# A nanobody against RelE

The target was the RelE protein from unclassified Candidatus Peregrinibacteria: MYKIIILKHAQKEASTLPQKDQKRISVAITSLATDPFRGKQMHGDYKGVWTIRVWPYRIMYRIEKEMVTVIVLRVGHRKDVYR

The starting nanobody, numbered sequentially along its chain, was: QVQLVESGGGLVQAGGSLRLSCAASGRIFRDNNMGWFRQAQGKEREFVATISVIGSVAYYTNSVKGRFTISRDDATNTVYLQMNSLKPEDTAIYYCAAARLGILGPEPEPEDYAYWGQGTQVTVSS

Predicted structure:
Amino acid sequence: MYKIIILKHAQKEASTLPQKDQKRISVAITSLATDPFRGKQMHGDYKGVWTIRVWPYRIMYRIEKEMVTVIVLRVGHRKDVYR
Amino acid sequence: QVQLVESGGGLVQAGGSLRLSCAASGRIFRDNNMGWFRQAQGKEREFVATISVIGSVAYYTNSVKGRFTISRDDATNTVYLQMNSLKPEDTAIYYCAAARLGILGPEPEPEDYAYWGQGTQVTVSS
Repeated sequence: MYKIIILKHAQKEASTLPQKDQKRISVAITSLATDPFRGKQMHGDYKGVWTIRVWPYRIMYRIEKEMVTVIVLRVGHRKDVYR
Repeated sequence: QVQLVESGGGLVQAGGSLRLSCAASGRIFRDNNMGWFRQAQGKEREFVATISVIGSVAYYTNSVKGRFTISRDDATNTVYLQMNSLKPEDTAIYYCAAARLGILGPEPEPEDYAYWGQGTQVTVSS
């Protein structure tokens, strides 16, 4: 199973969401522990970054295979997480 | 020196209930997953339950599912463990713990926890 680490600013982004949405986000992030590759792999400027959808939100993360760790980078609306 | 302080342990008959409390500093409580571990005499410390800082989602070890409930109260910076239908096998020292910054999953390993309480004894007699 993969260990899940969230960056501080991503945790802050999640905390601004309604409680109901925070639950959906938390469950989705936790699901990555068993299958981090179920997301969509990004390309270009975001090479090595993965995303999963929790409508209307996106979760952006990296997979560190040597450490068996998922690093959550961003949580929020599509427009916000891509800048 | 911020501490986690457990309370509510004691002696109870099998089938009984206890509620454990863990008072935490506001910063530790706000920033980290909180959990309960237990250690029976002669055994290693084992995971019991965790509650996520994001969304307050609870996770349990299999042997306590349906009997134990973890919860958090943001107004008082307190984590609870409601223990129902207690069995002699639940006898242990129960420790409140806070995960290391950034850890989100239900982590069963004690090494992933940075802060620990002193523990409170729960004894379940048959």

Every structure, and every verdict on whether binding rose, fell or held steady, came from computation rather than measurement.

## The target's strand and helices

Round 1 made the replacement I103M in CDR3, where the binder's Ile103 only grazed Ile4 and Ile5 on a target strand. The prediction for I103M: no real change in binding. The flexible methionine settled against the target's Lys3 and Ile5, but that packing apparently added little. The starting design remained the reference, our best so far.

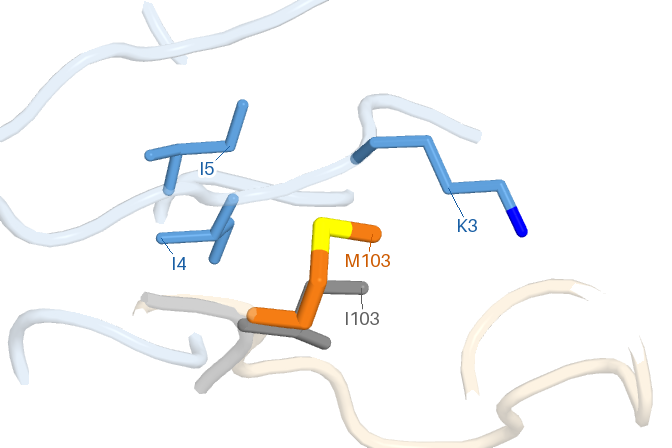
I103M beside the target's Lys3, Ile4 and Ile5, with the old side chain gray, the new one orange and target residues blue. Dashes in these pictures mark polar contacts in a single prediction; the text counts only contacts that most of the models share.

Round 2 paired S52F/G102V. In CDR2, Ser52 had hydrogen-bonded to the target's Ser26, while Gly102 in CDR3 had a backbone hydrogen bond with the backbone of target Ile6. So, the variant versus the reference: they were predicted to bind about the same. Both bonds disappeared. Phe52 merely brushed Ser26 and Thr30, Val102 leaned on Ile6, and elsewhere the binder picked up target Met1, Ile5 and Gln19 while losing Val27. Gains and losses may have cancelled, and neither replacement was kept.

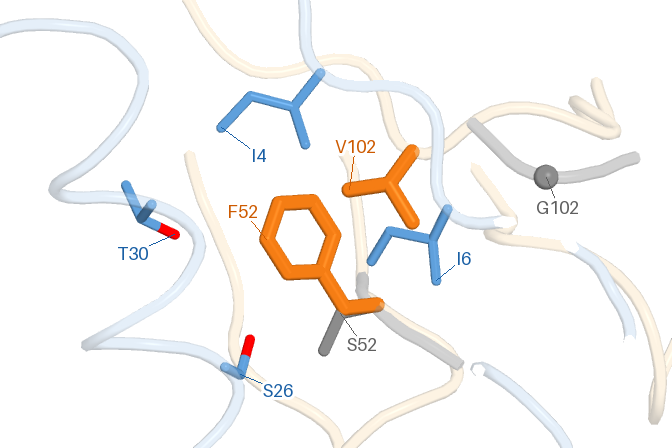
S52F/G102V near target Ile4, Ile6, Ser26 and Thr30, with the old binder laid onto the new pose.

## CDR1 and CDR2 on the helical face

Round 3 tried V57I, at a CDR2 valine that rested on the target's Lys23 and Val27. Carrying V57I, the binder was predicted to bind worse than the reference. No reliable complex emerged, so we had no new contacts to inspect. Isoleucine adds just one carbon, which suggests that valine already filled the available room.

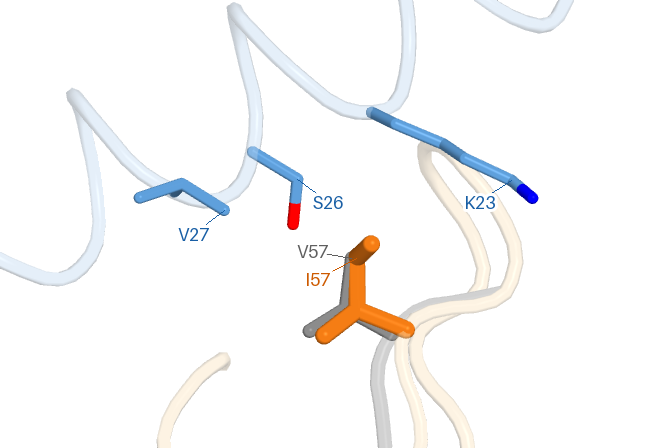
V57I beside target Lys23, Ser26 and Val27.

Round 4 combined D31W/G55S. Asp31 in CDR1 had a salt bridge to the target's Lys8 and a backbone hydrogen bond to Gln11; Gly55 in CDR2 bonded through its backbone to Gln22. Introduced together, the replacements compromised the predicted affinity, and the binder's placement became uncertain. Tryptophan cannot form a salt bridge, and serine allows fewer backbone shapes than glycine. Either could have been responsible.

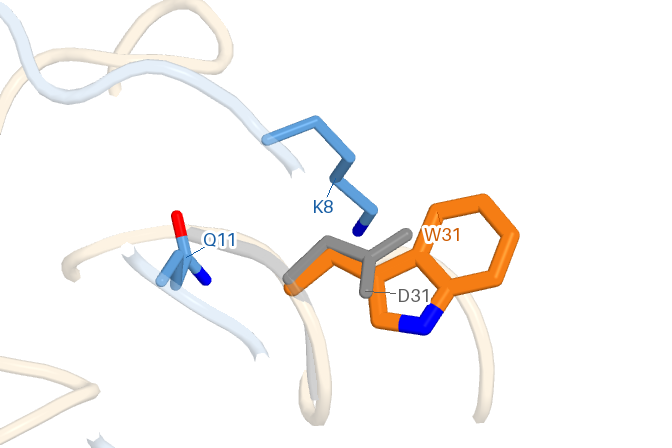
D31W near target Lys8 and Gln11, with the variant laid onto the earlier design's pose.

Round 5 brought I54L. This CDR2 isoleucine nestled among the target's Gln11, Ala14, Gln22 and Ser26, with a backbone hydrogen bond to Ser26. Under I54L, modelled binding was worse, and no dependable pose was found. Leucine has the same atoms but branches one carbon farther out, so the site probably cared about exact shape.

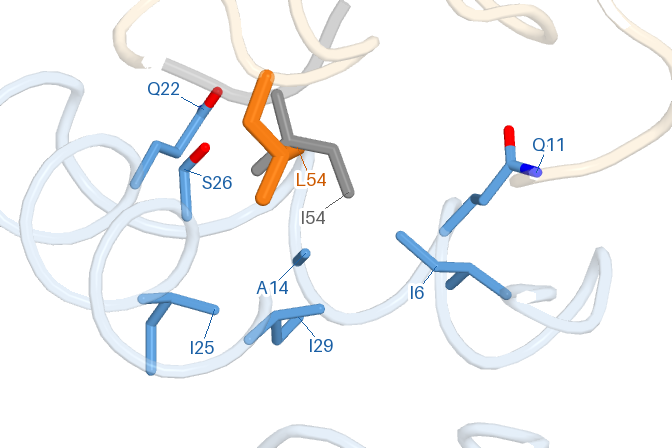
I54L among target residues including Gln11, Ala14, Gln22 and Ser26.

Round 6 moved next door with V53Y, where the binder's valine made only glancing contact with target Gln11 and Gln22. Think of V53Y as a predicted downgrade to binding. The complex could not be modelled with confidence, and the valine's light contacts did not explain why. Perhaps it helped shape CDR2 in a way the large ring could not.

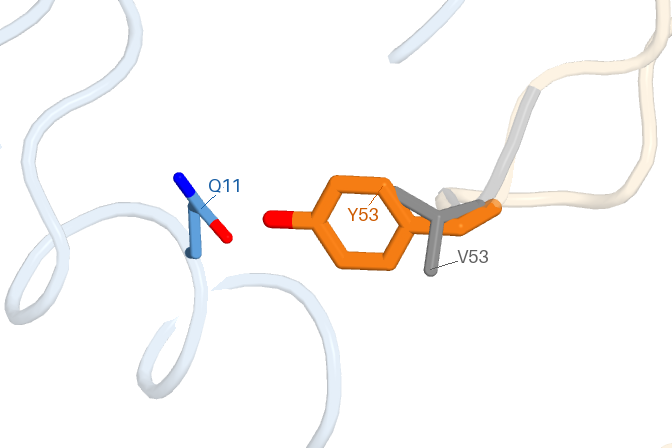
V53Y beside target Gln11.

## CDR3 along the strand

Round 7 tested G102T, at the binder glycine whose backbone paired with target Ile6. The computed result for G102T: essentially unchanged binding. As valine had done, threonine gave up the backbone bond and lay against Ile6 instead. It looked like an even trade, and the reference kept its glycine.

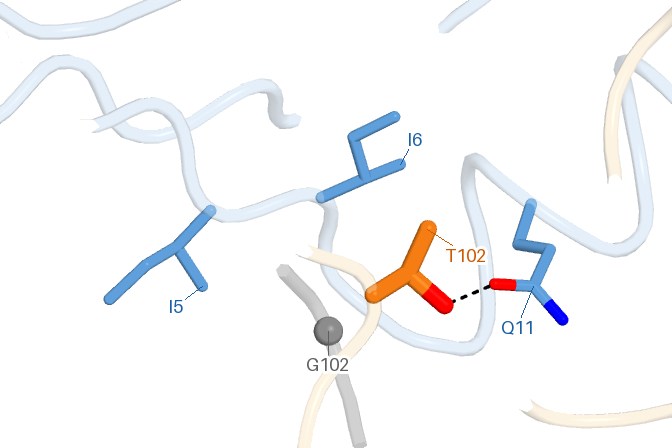
G102T near target Ile5, Ile6 and Gln11.

Round 8 made L104R. The binder's Leu104 paired its backbone with target Ile4, and its side chain sat against Ile4, Ile6 and Ile29, where strand met helix. Set against the reference, the variant was expected to bind more weakly, and it had no trustworthy pose. Burying a charge among isoleucines means shedding water with no opposite charge in return, which was the likely cost.

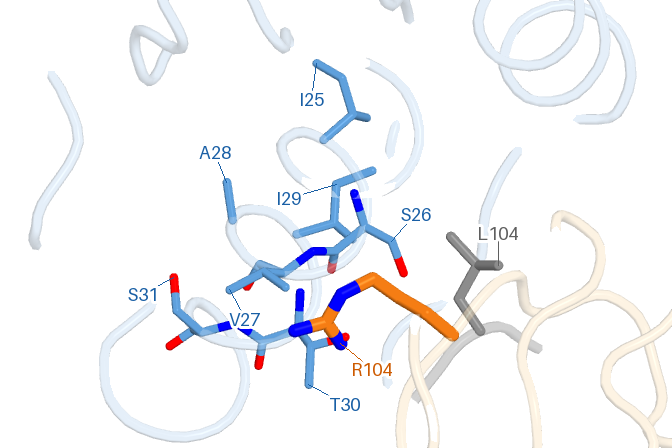
L104R near the target stretch from Ile25 to Ser31, with the variant laid onto the earlier design's pose.

Round 9 introduced D112Y, at a CDR3 aspartate that formed a salt bridge with the target's Lys3. With D112Y, the binder was predicted to bind less well than the reference. Its position on the target was left unresolved, but tyrosine carries no negative charge, so losing the salt bridge was a plausible cause.

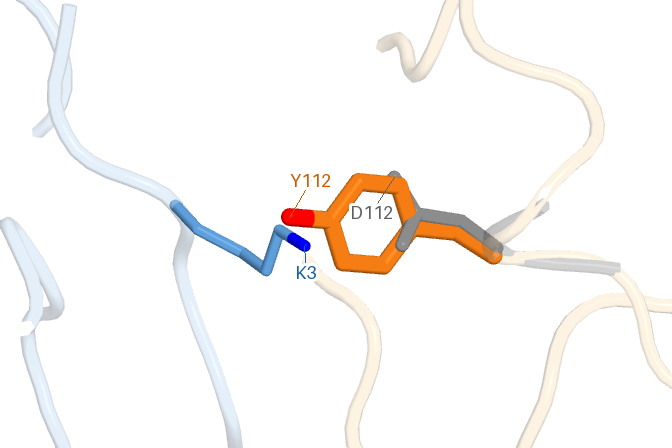
D112Y beside target Lys3, with the variant laid onto the earlier design's pose.

## The helices, from Lys8 to Thr30

Round 10 returned to the binder's Ile54, lodged among target Gln11, Ala14, Gln22 and Ser26, with I54F. This replacement gave a computed affinity that was compromised, without a convincing complex. Phenylalanine is hydrophobic too, but its broad, rigid ring probably did not fit a space suited to isoleucine.

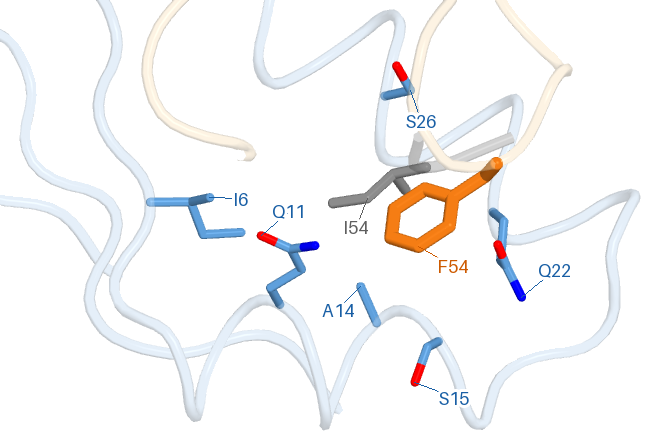
I54F among target residues including Gln11, Ala14, Gln22 and Ser26, with the variant laid onto the earlier design's pose.

Round 11 tried L101E in CDR3, where the leucine only skimmed the target's Lys8. Under L101E, predicted binding was better. Glu101 formed a salt bridge with that lysine, so the gain likely came from giving a nearby positive charge a partner that leucine could never be. This variant became the reference.

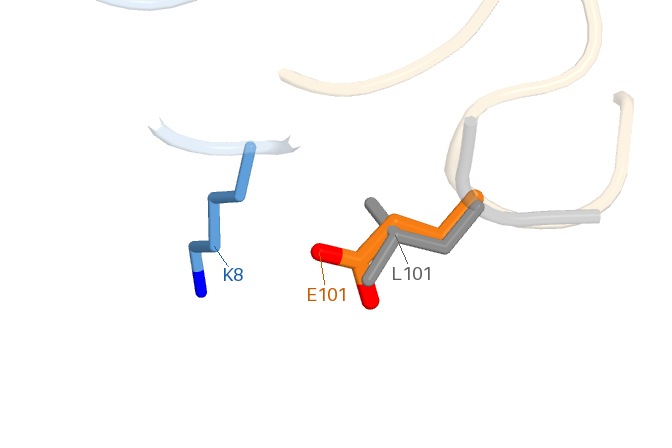
L101E beside target Lys8.

Round 12 made I54T. In the new reference, the binder's Ile54 lay against target Ala14, Gln22 and Ser26 and retained its backbone bond to Ser26. I54T amounted to a large predicted downgrade, with no credible pose. Threonine branches like isoleucine but is smaller and polar. Taken with leucine and phenylalanine, this suggested that the site needed isoleucine's size, shape and hydrophobicity together.

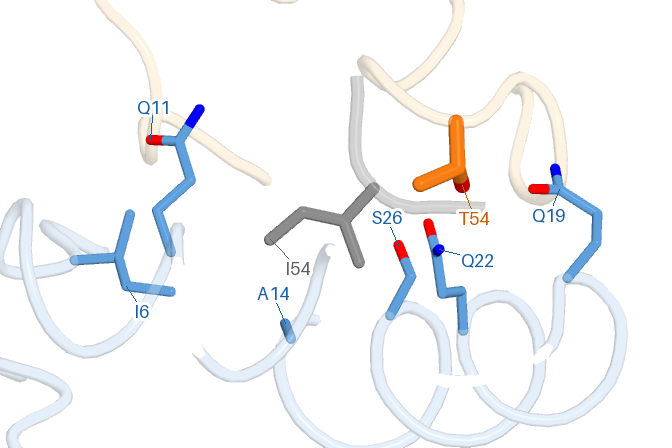
I54T among target residues including Ala14, Gln22 and Ser26, with the variant laid onto the earlier design's pose.

Round 13 tested Y59D, at a CDR2 tyrosine that both leaned on and hydrogen-bonded to the target's Thr30. The prediction for Y59D: a far worse binder. No firm placement was obtained. Aspartate can accept hydrogen bonds, but it probably lacked the reach to make this one, and it had no ring to cover the threonine.

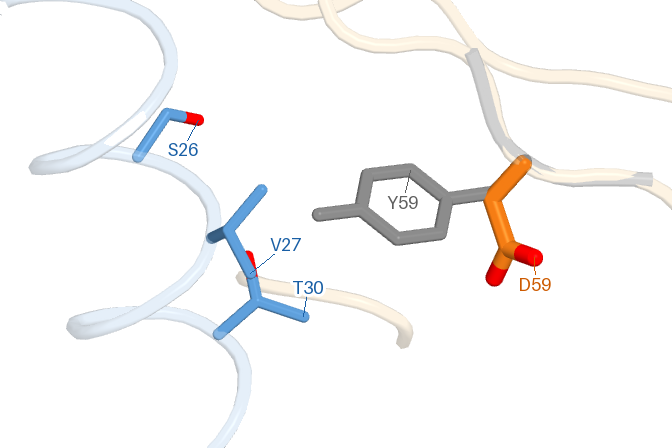
Y59D near target Ser26, Val27 and Thr30.

## Around Ser26 and Gln11

Round 14 brought L104Y, at the CDR3 leucine that paired with the backbone of target Ile4 and sat against Ile4, Ile6 and Ile29. So, the variant versus the reference: the variant was predicted to bind far more tightly. Tyr104 preserved all those contacts and also reached the target's Ser26, packing against it and forming a hydrogen bond. The site apparently suited a hydrophobic ring with a polar tip. The design carrying L101E/L104Y became the reference.

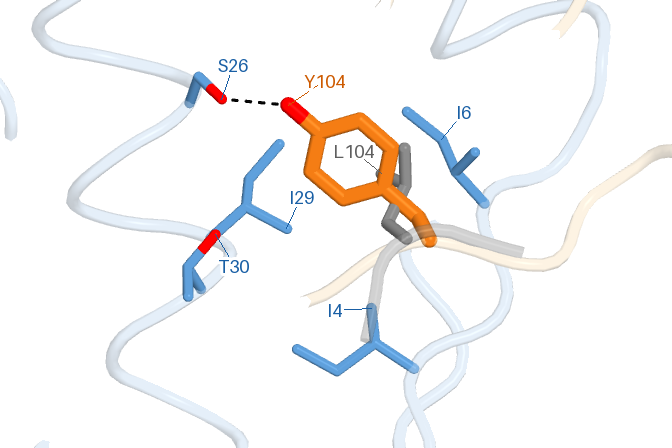
L104Y among target Ile4, Ile6, Ser26, Ile29 and Thr30.

Round 15 tried V53N, with the binder's Val53 now resting on target Gln11. Carrying V53N, the binder was expected to bind worse than the reference. Asn53 made only faint contact with Gln11 and Gln22, and the binder's Asp31 lost its backbone bond to Gln11. Since tyrosine had also fared poorly, a compact nonpolar residue may have been what held this corner together.

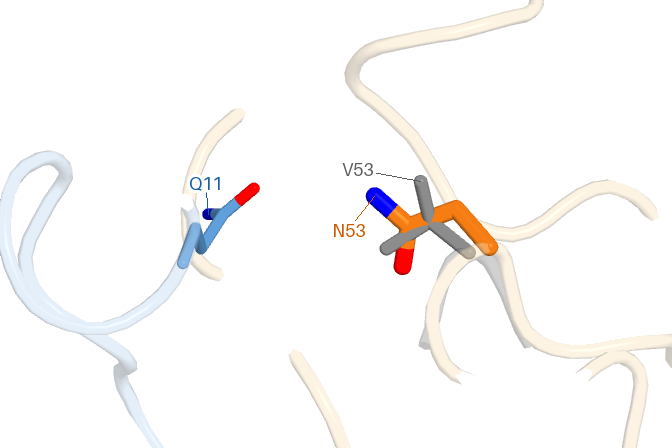
V53N beside target Gln11.

Round 16 joined S52T/I103M. The binder's Ser52 was hydrogen-bonded to target Ser26, and Ile103 lightly touched Ile4 and Ile5. Introduced into the binder, the pair improved the predicted affinity. Thr52 kept the bond to Ser26 and Met103 packed against Ile5, although the binder's Gly55 lost a backbone bond to target Gln19. Threonine's methyl may have steadied CDR2, or methionine's packing may have counted for more than in round 1, when it was neutral on a different background. We could not divide the credit, and both passed into the new reference.

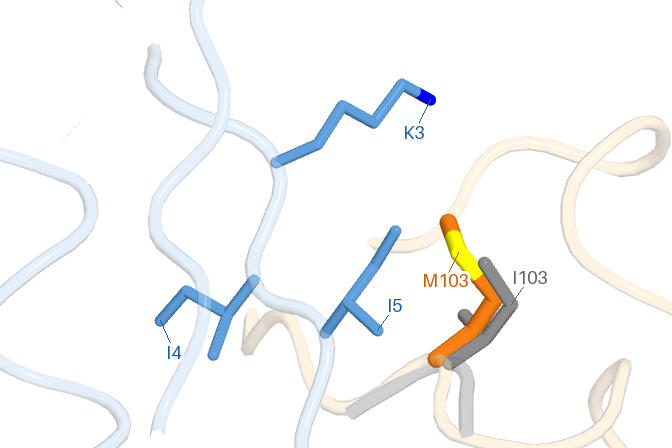
I103M beside target Lys3, Ile4 and Ile5.

## The strand from Lys3 to Leu7

Round 17 combined G102L/M103I, changing the binder glycine that paired with target Ile6 and the methionine that lay on Ile5. Under G102L/M103I, modelled binding was much worse. Leu102 retained the backbone bond and touched target Leu7, while Ile103 just grazed Ile4 and Ile5. The binder's Gly55 regained its bond to Gln19, but Tyr104 no longer packed against target Ser26 or Thr30, which it had also been reaching. A shift of CDR3 may have unseated the tyrosine, though neither replacement could be blamed individually.

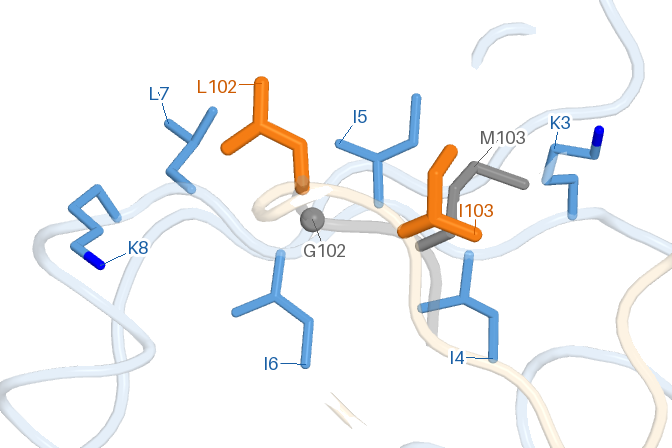
G102L/M103I along the target stretch from Lys3 to Lys8.

Round 18 made E109M, at a CDR3 glutamate that only brushed the target's Lys3. Think of E109M as roughly neutral for predicted binding. Met109 found no lasting contact; the binder's Met103 slipped off target Ile5, and Gly55 bonded to Gln19. Position 109 probably lay too far out to matter much, and the reference stood.

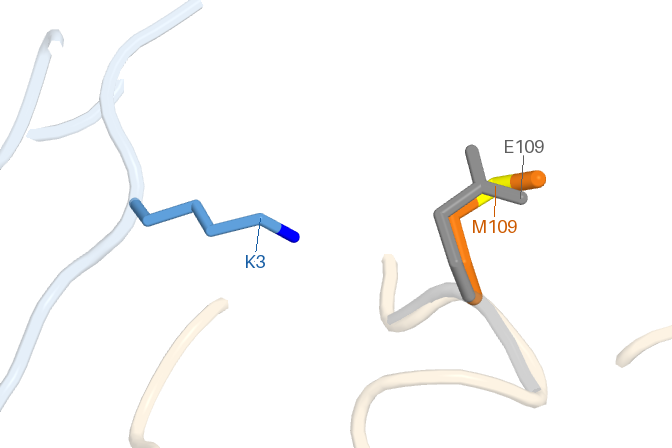
E109M near target Lys3.

Round 19 tested Y104K. The binder's Tyr104 touched target Ile4, Ile6, Ser26, Ile29 and Thr30, with a hydrogen bond to Ser26 and a backbone pairing with Ile4. The computed result for Y104K: a much weaker binder. Lys104 kept the backbone pairing but packed only against Ile6, and the return of the bond from binder Gly55 to target Gln19 did not compensate. As with arginine, a charged, flexible chain seemed a poor match for this largely hydrophobic site. The tyrosine stayed.

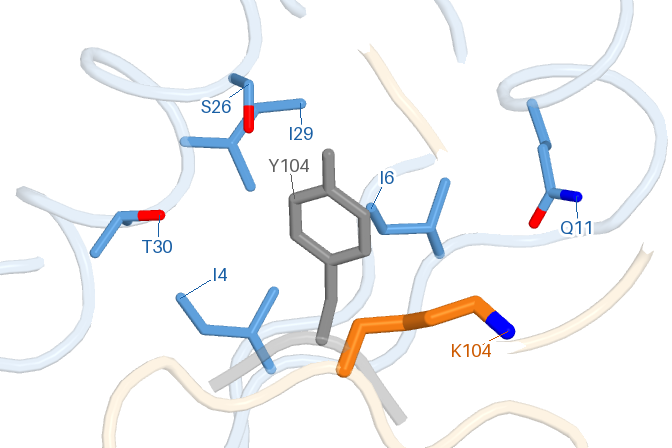
Y104K among target residues including Ile4, Ile6, Ser26, Ile29 and Thr30.

## What RelE asked of a binder

The best design came from round 16 and carried S52T/L101E/I103M/L104Y. Its interface was modelled with confidence, and it was predicted to bind far better than the starting nanobody.

Its sequence was: QVQLVESGGGLVQAGGSLRLSCAASGRIFRDNNMGWFRQAQGKEREFVATITVIGSVAYYTNSVKGRFTISRDDATNTVYLQMNSLKPEDTAIYYCAAAREGMYGPEPEPEDYAYWGQGTQVTVSS

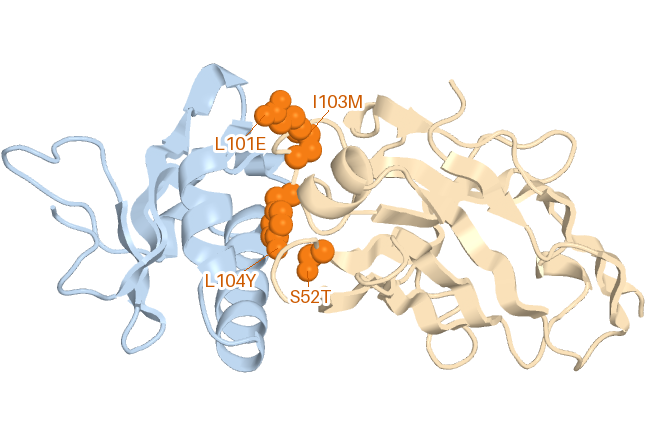
The final complex, with the target pale blue, the binder pale orange and the side chains that differ from the start as orange spheres.

Along the target's strand, the predictions favored a CDR3 that paired its backbone with Ile4 and Ile6 through binder positions 104 and 102. Tyrosine was the strongest choice tried at 104, covering the isoleucines and hydrogen-bonding to target Ser26. Glycine sufficed at 102, where the small branched alternatives brought no gain. Methionine at 103 lay on target Ile5, though its benefit appeared only in company with Thr52.

On the helical face, the predictions favored a close fit from CDR2: isoleucine at 54, valine at 53 and 57, tyrosine at 59 against target Thr30, and a small hydroxyl-bearing residue at 52 facing Ser26. The binder's Gly55 and Asp31 added backbone hydrogen bonds, and Pro106 rested on target Thr30 and Ala33.

For the target's lysines, the predictions favored acidic partners. In the final complex, the binder's Glu101 had taken over from Asp31 as the partner of Lys8, while Glu111 and Asp112 met Lys3.

The things to avoid, by these predictions, were a positive charge at binder position 104, a short acid in place of Tyr59, an aromatic in place of Asp112, and changes of size or shape at 53, 54 and 57, where even the mild swaps to Leu54 and Ile57 carried a cost.